# Reshaping a minibinder against a cupin sheet

How can a small protein grip a sheet whose greasy side chains lie next to charged ones? It must cover the nonpolar surface without stranding a charge. Here a 94-residue minibinder faces that problem on a cupin domain-containing protein from *Aliarcobacter butzleri*.

Target sequence: MFKNEKIKIEKIVSNGQKSPDNFWYEQEESEYILLLEGFAILQFEDFEVELKKGDCLNIKAFQKHRVKFTSLDEPTIWFAVFY

Starting binder: KASFAKYQDEKEALYSFLFPANGIEYLFLRLFKRNSDGRFVIDRAYLVNLDKPNEKGASVDFSKEIFESLLSQLKDNPEGRKVAKAGYDFIKSQ

Backbone model:
Amino acid sequence: MFKNEKIKIEKIVSNGQKSPDNFWYEQEESEYILLLEGFAILQFEDFEVELKKGDCLNIKAFQKHRVKFTSLDEPTIWFAVFY
Amino acid sequence: KASFAKYQDEKEALYSFLFPANGIEYLFLRLFKRNSDGRFVIDRAYLVNLDKPNEKGASVDFSKEIFESLLSQLKDNPEGRKVAKAGYDFIKSQ
């Protein structure tokens, strides 16, 4: 476990992309997501979260998640802040 | 001590501050969007308690005490202090 870690910001653009069947992210970094445009559904092991413009979500380290759906009608633009 | 990161491209900018206050880990986000005349204007600001479970839209109150703690952790970062203050004022103006 490193200390004094810098946060890292990524901008992600999805045009209907989603996770492959049975693919799950499980990462060492926690991740805070901010959805700027579009629509997404994130799937967790026990629940799903719908995200629309302005919505935010904190994903803790090692929490399994996948992108179930992103909008086909408009680009989905989101920031991911890894911490 | 606070961590500070910035992302900027031709359409958006995001400033992020990761800092502890009163035993809680906070993430303060300021979002800017580029308007039609090419200038970045503030669009949103969020203060997030990272110790809470996964809940959509869990922004918390940005008390003066928390804000002053952030500023003290940015004393050697003039850009960070300016950005943090503008974000705090924006939230309080809502």

All structures and outcomes come from computer prediction, not laboratory measurement. Each design adds swaps to the best design so far and is compared with it. Residues belong to the binder unless marked as the target's.

## E12Y/S16A/S72E

Glu12 pairs with target Lys11 and rests on target Leu36 and Phe79. Ser16 touches target Ile7, while helical Ser72 has no steady contact. How does E12Y/S16A/S72E compare with the start in predicted affinity?

It outperforms the start and becomes the best design so far. Tyr12 keeps the packing and hydrogen-bonds to target Glu37, which also pairs with binder Lys11. Ala16 meets target Ile9, and Glu72 stays clear. Both strand swaps plausibly suit their greasy surroundings.

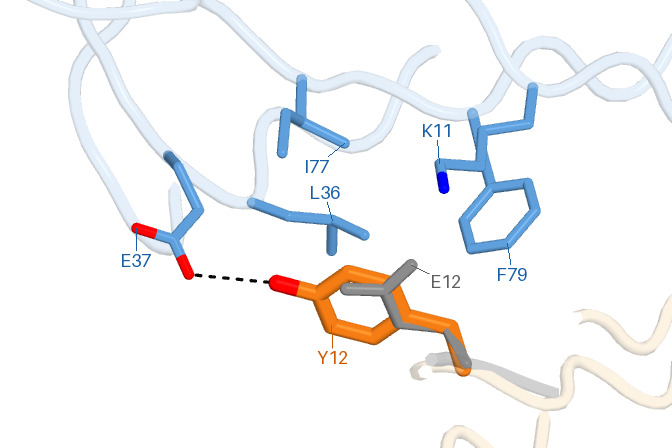
E12Y near target Leu36, Glu37 and Phe79, with the old side chain gray, the new one orange and target residues blue. Only one of the repeated predictions is pictured each time, with dashes for its possible hydrogen bonds; only those that persist from model to model count as bonds in the text.

## L14F/L31R/K56N

Leu14 covers target Ile9 and Phe79, and Leu31 target Leu36 and Phe79. Loop residue Lys56 touches target Val49, pairs with target Asp55 and hydrogen-bonds to target Glu50's backbone. Is L14F/L31R/K56N predicted to bind more strongly?

No, it appears far weaker. Phe14 leaves target Ile9, Arg31 leaves target Phe79, and Asn56 loses all the lysine's links. Both the loop's loss and a charge amid greasy residues could hurt.

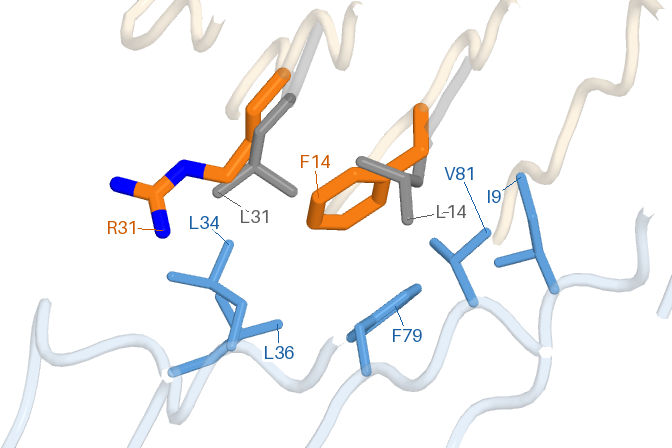
L14F and L31R near target Ile9, Leu36 and Phe79.

## F4L/K11S/R44Q

Strand residues Phe4 and Arg44 graze target Ile7 and Gly54 respectively, and loop residue Lys11 pairs with target Glu37. Is F4L/K11S/R44Q bad news for predicted binding?

It is neither good nor bad, and is not kept. Leu4 still grazes the target, while Ser11 and Gln44 make no steady contact. Tyr12's hydrogen bond also goes, so both links to target Glu37 seem dispensable.

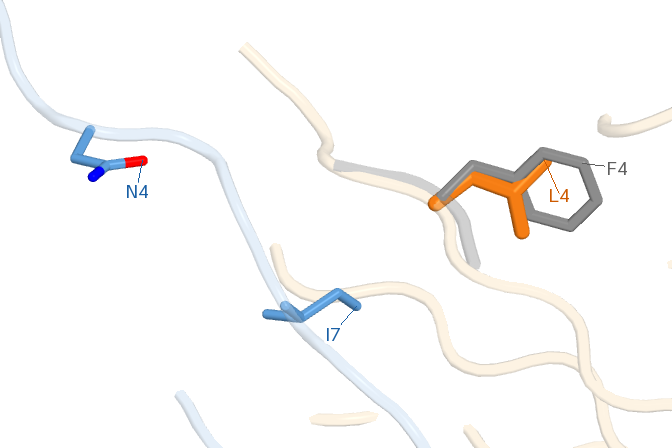
F4L near target Asn4 and Ile7.

## A16D/L29A/V48N

Ala16 sits on target Ile9, while Leu29 and Val48, on adjacent strands, touch target Tyr32. How does A16D/L29A/V48N compare in modelled affinity?

It falls short. Asn48 gains a hydrogen bond to target Tyr32, but Ala29 no longer reaches that ring, and Asp16 presses a charge against target Ile9. The new bond probably cannot repay these costs.

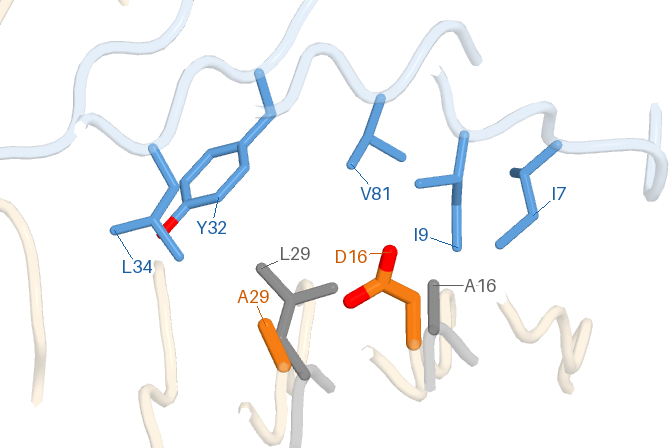
A16D and L29A near target Ile9 and Tyr32.

## A5I/L29K/K56I

Ala5, on the first strand, touches target Ile7 and Ile9. Leu29 meets target Tyr32, and Lys56 holds target Glu50 and Asp55. Is A5I/L29K/K56I expected to bind more strongly?

No, it appears much weaker. Ile5 adds contact with target Lys8, and Lys29 still meets the tyrosine. Ile56 packs nearby but cannot make the lysine's polar bonds, one likely cost.

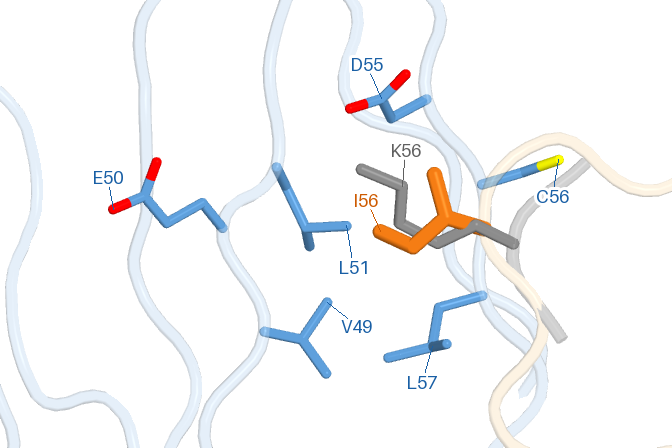
K56I near target Val49, Glu50 and Asp55.

## L27K/L31F/L50V

Leu27 covers target Tyr32 and Val81, and Leu31 target Leu36 and Phe79. Loop residue Leu50 touches target Tyr83 and makes a backbone hydrogen bond to target Lys60. Does L27K/L31F/L50V spell trouble for predicted binding?

Yes, it fares worse. Lys27 and Phe31 each touch more of the target, and Val50's backbone bond shifts to target Asn58. Burying the new lysine's charge may outweigh the added contact.

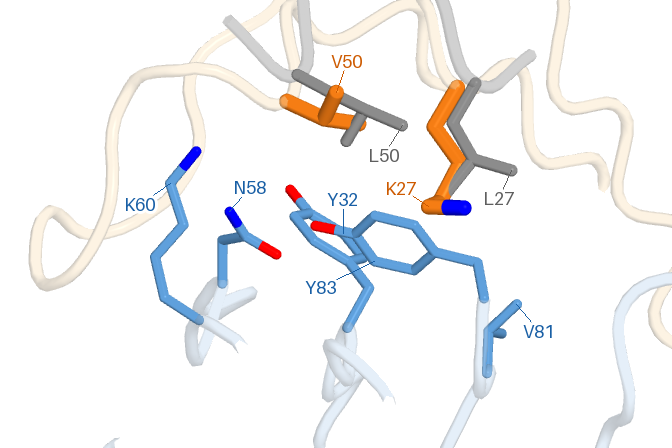
L50V and L27K near target Tyr32, Lys60 and Tyr83.

## Y7I/L29F/L50K

Tyr7 spans target Ile9, Lys11 and Phe79, while Leu29 and Leu50 meet target Tyr32 and Tyr83 respectively. Where does Y7I/L29F/L50K stand in computed affinity?

It trails the best design so far. Ile7 trades target Lys11 for Glu10, Phe29 also reaches target Leu34, and Lys50 lacks the backbone bond. Altered shapes may unsettle the fit.

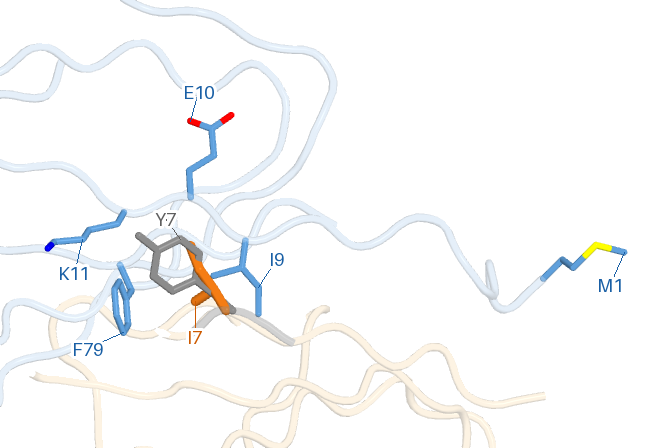
Y7I near target Ile9, Lys11 and Phe79.

## A5F/L14T/K56Y

Ala5 and Leu14 both touch target Ile9, and Lys56 pairs with target Asp55. Is A5F/L14T/K56Y predicted to bind more tightly?

No, it appears far weaker, and no reliable arrangement of the complex emerges. Crowding at position 5, thinner packing at 14 and the missing charge at 56 are possible causes, with no contacts to check them against.

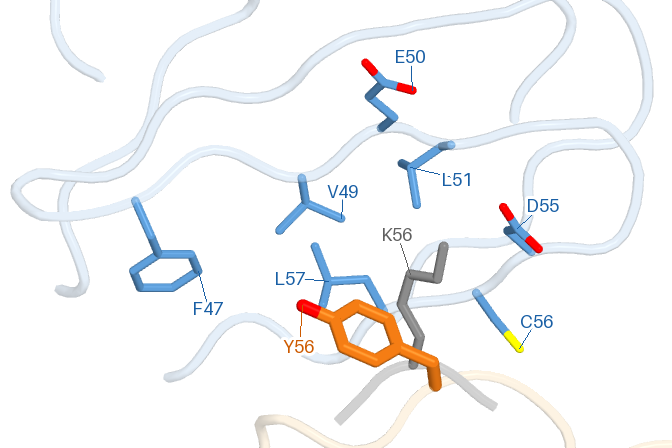
K56Y near target Val49, Glu50 and Asp55.

## A5W/D9W/N54K

Ala5 lies against target Ile7 and Ile9. In the loops, Asp9 pairs with target Lys11 and Asn54 brushes the stretch around target Asn58. Is A5W/D9W/N54K bad news for modelled binding?

Yes, very bad news. Trp5 and Ala16 both lose target Ile9, Trp9 packs on target Lys11 and Ile77 with no salt bridge, and Lys54 stays marginal. The bulky rings may push the sheets out of alignment.

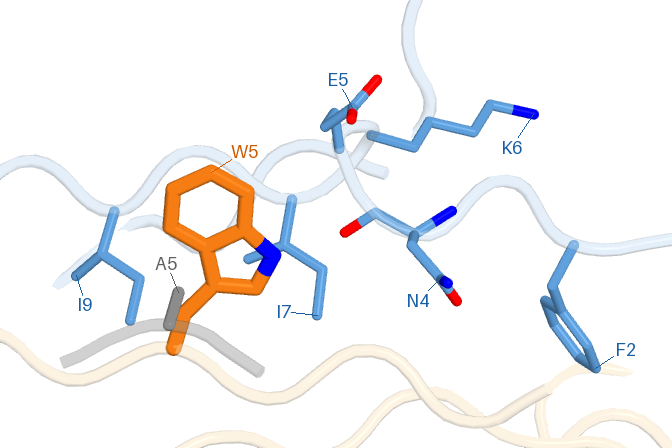
A5W near target Ile7 and Ile9.

## K6Q/K11G/L14I

Lys6 skims target Ile9, Lys11 pairs with target Glu37, and Leu14 covers target Ile9 and Phe79. How does K6Q/K11G/L14I compare in predicted affinity?

It closely matches the best design so far, which stays. Gln6 remains peripheral, Gly11 gives up the salt bridge, and Ile14 keeps both of leucine's partners, probably because it is equally large and nonpolar.

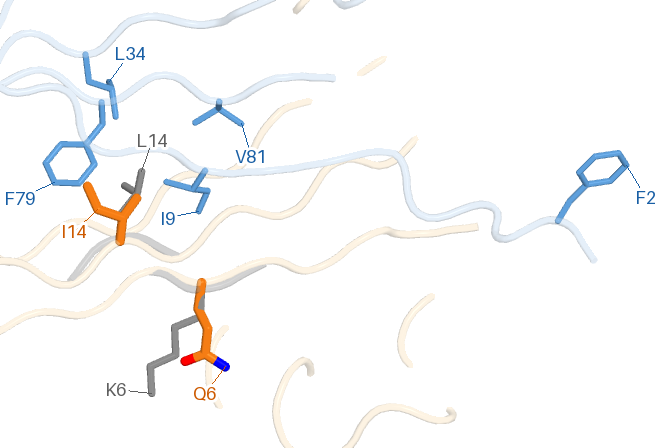
L14I and K6Q near target Ile9 and Phe79.

## L47F/V60P/K82E

Leu47 in a strand, Val60 in a loop and Lys82 in a helix have no steady target contact. Is L47F/V60P/K82E expected to bind more strongly?

No, it appears comparable and is set aside. The replacements also stay off the target, which likely explains the result.

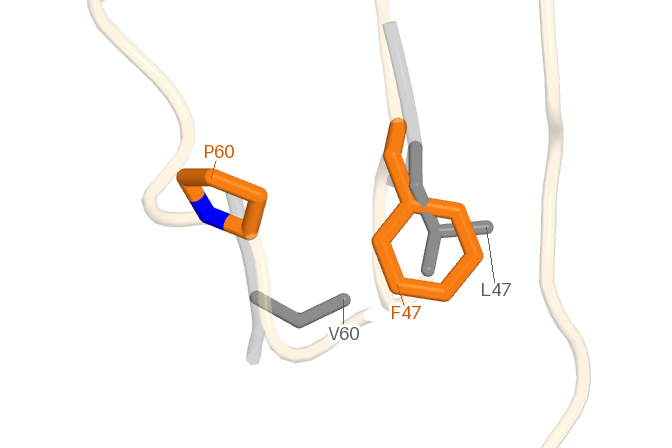
L47F and V60P, with no target residue close enough to draw.

## Y7F/K11R/A16K

Tyr7 and Ala16 both touch target Ile9, and Lys11 pairs with target Glu37. Does Y7F/K11R/A16K harm predicted binding?

Yes, severely, and the binder has no dependable placement. Two swaps are conservative, so suspicion falls on Lys16, long and charged on a greasy patch, though that remains a guess.

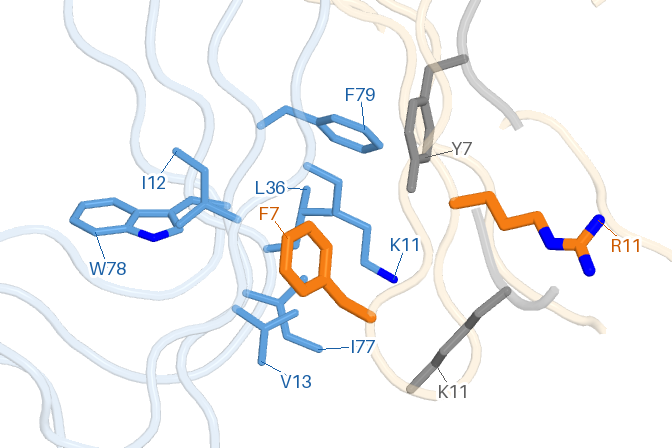
Y7F and K11R laid onto the earlier design's pose, near target Lys11, Leu36 and Phe79.

## A16L/L18M/K33P

Ala16 meets target Ile9, Leu18 covers target Ile7 and Tyr83, and strand residue Lys33 lies near the like charge of target Lys53. How does A16L/L18M/K33P fare in computed affinity?

It falls short. Met18 keeps its partners, Pro33 leaves the target, and Leu16 adds target Ile7 and Val81, but Ala5, Leu27 and Leu29 each lose packing. Leucine may act as a wedge, or proline may distort its strand.

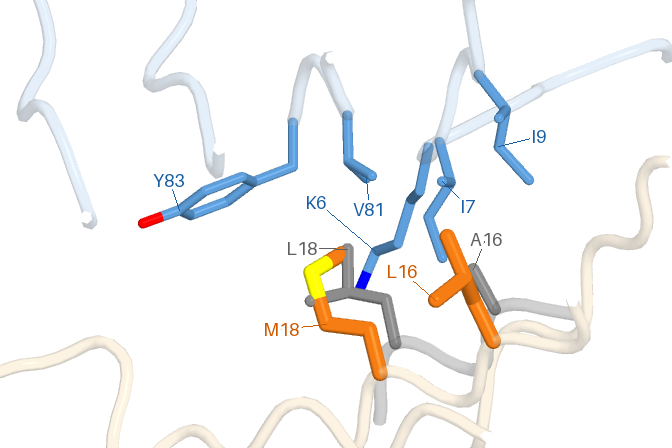
L18M and A16L near target Ile7, Val81 and Tyr83.

## L14W/L50W/K56R

Leu14 covers target Ile9 and Phe79, Leu50 meets target Lys60 and Tyr83, and Lys56 holds target Glu50 and Asp55. Is L14W/L50W/K56R predicted to bind more strongly?

No, it appears far weaker. Both tryptophans reach more residues, but position 50 loses its backbone bond. Arg56 keeps only the salt bridge, so charge alone may not replace lysine's fit, though the rings could equally be responsible.

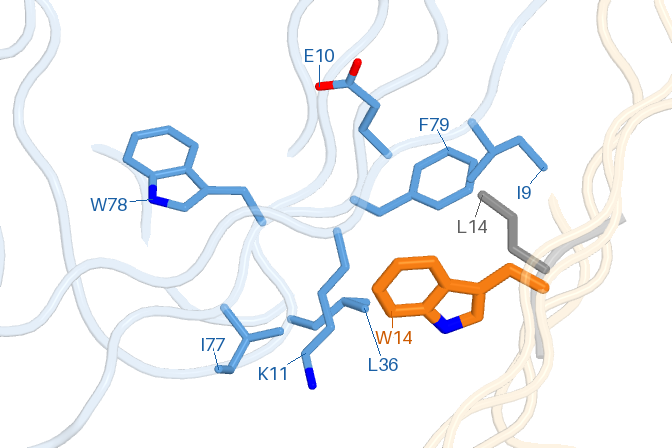
L14W near target Ile9, Leu36 and Phe79.

## A16E/L29I/R44Q

Ala16 touches target Ile9, Leu29 meets target Tyr32, and Arg44 grazes target Gly54. Is A16E/L29I/R44Q bad news for modelled binding?

Yes, and by a wide margin. Ile29 keeps its partner and Gln44, tolerated earlier, stays marginal. Glu16, charged and lying against target Ile9 and Val81, is the likeliest cause.

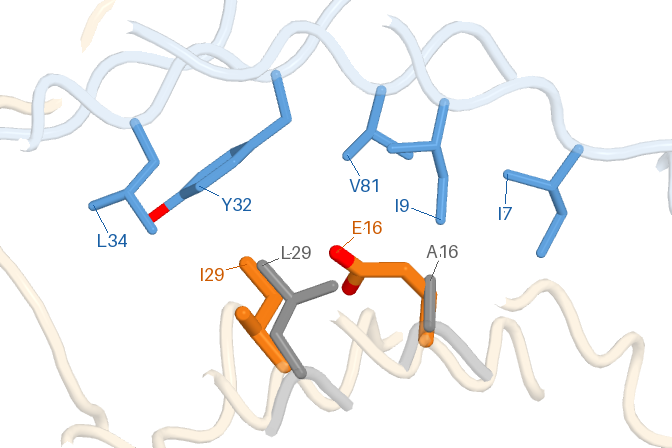
A16E and L29I near target Ile9, Tyr32 and Val81.

## K1Q/E55D/S59P

All three positions lie in loops: Glu55 brushes target Leu57, while Lys1 and Ser59 make no steady contact. How does K1Q/E55D/S59P compare in predicted affinity?

It outperforms the best design so far and replaces it. Asp55 only grazes target Cys56 and Leu57, and Gln1 and Pro59 stay clear. Tyr46 trades packing on target Leu34 for a hydrogen bond to target Tyr32. Proline might stiffen the loop, but the contacts do not clearly explain the gain.

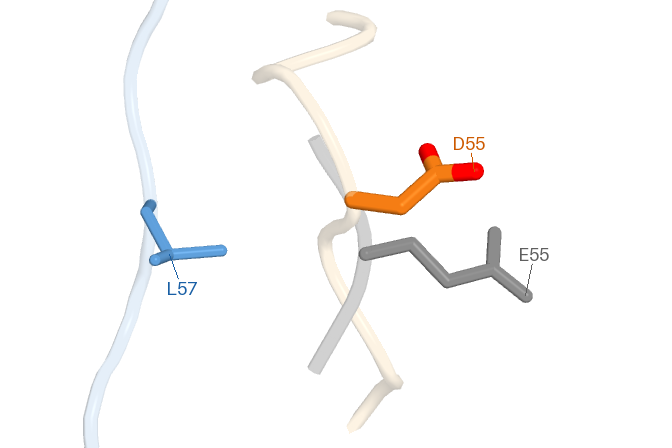
E55D beside target Leu57.

## What this target wants

The best design overall carries E12Y/S16A/S72E and K1Q/E55D/S59P, and is predicted to bind better than the start, with a confidently modelled interface.

Final binder: QASFAKYQDEKYALYAFLFPANGIEYLFLRLFKRNSDGRFVIDRAYLVNLDKPNDKGAPVDFSKEIFESLLEQLKDNPEGRKVAKAGYDFIKSQ

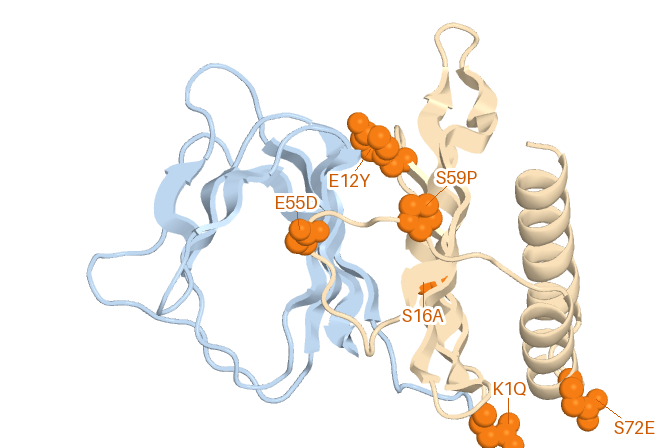
The final complex, with the target pale blue, the binder pale orange and side chains that differ from the start as orange spheres.

Since swaps always came in threes, each position's role is an inference. The predictions favor a closely fitted nonpolar face. Tyr7, Tyr12, Leu31 and leucine or isoleucine at 14 surround target Phe79. Leu27, Leu29 and Val48 cover target Tyr32, and Leu18 and Leu50 meet target Tyr83. Over target Ile9, positions 5 and 16 do best with alanine.

At the rim, they favor keeping Leu50's backbone bond to target Lys60, Asp9 opposite target Lys11, and Lys56 against target Glu50 and Asp55. Every design that replaced Lys56 fared far worse, whereas binder Lys11's salt bridge appears optional.

The things to avoid are charges on the greasy face, especially at 16, and extra bulk at 5 and 16. Touching more of the target does not by itself improve predicted binding.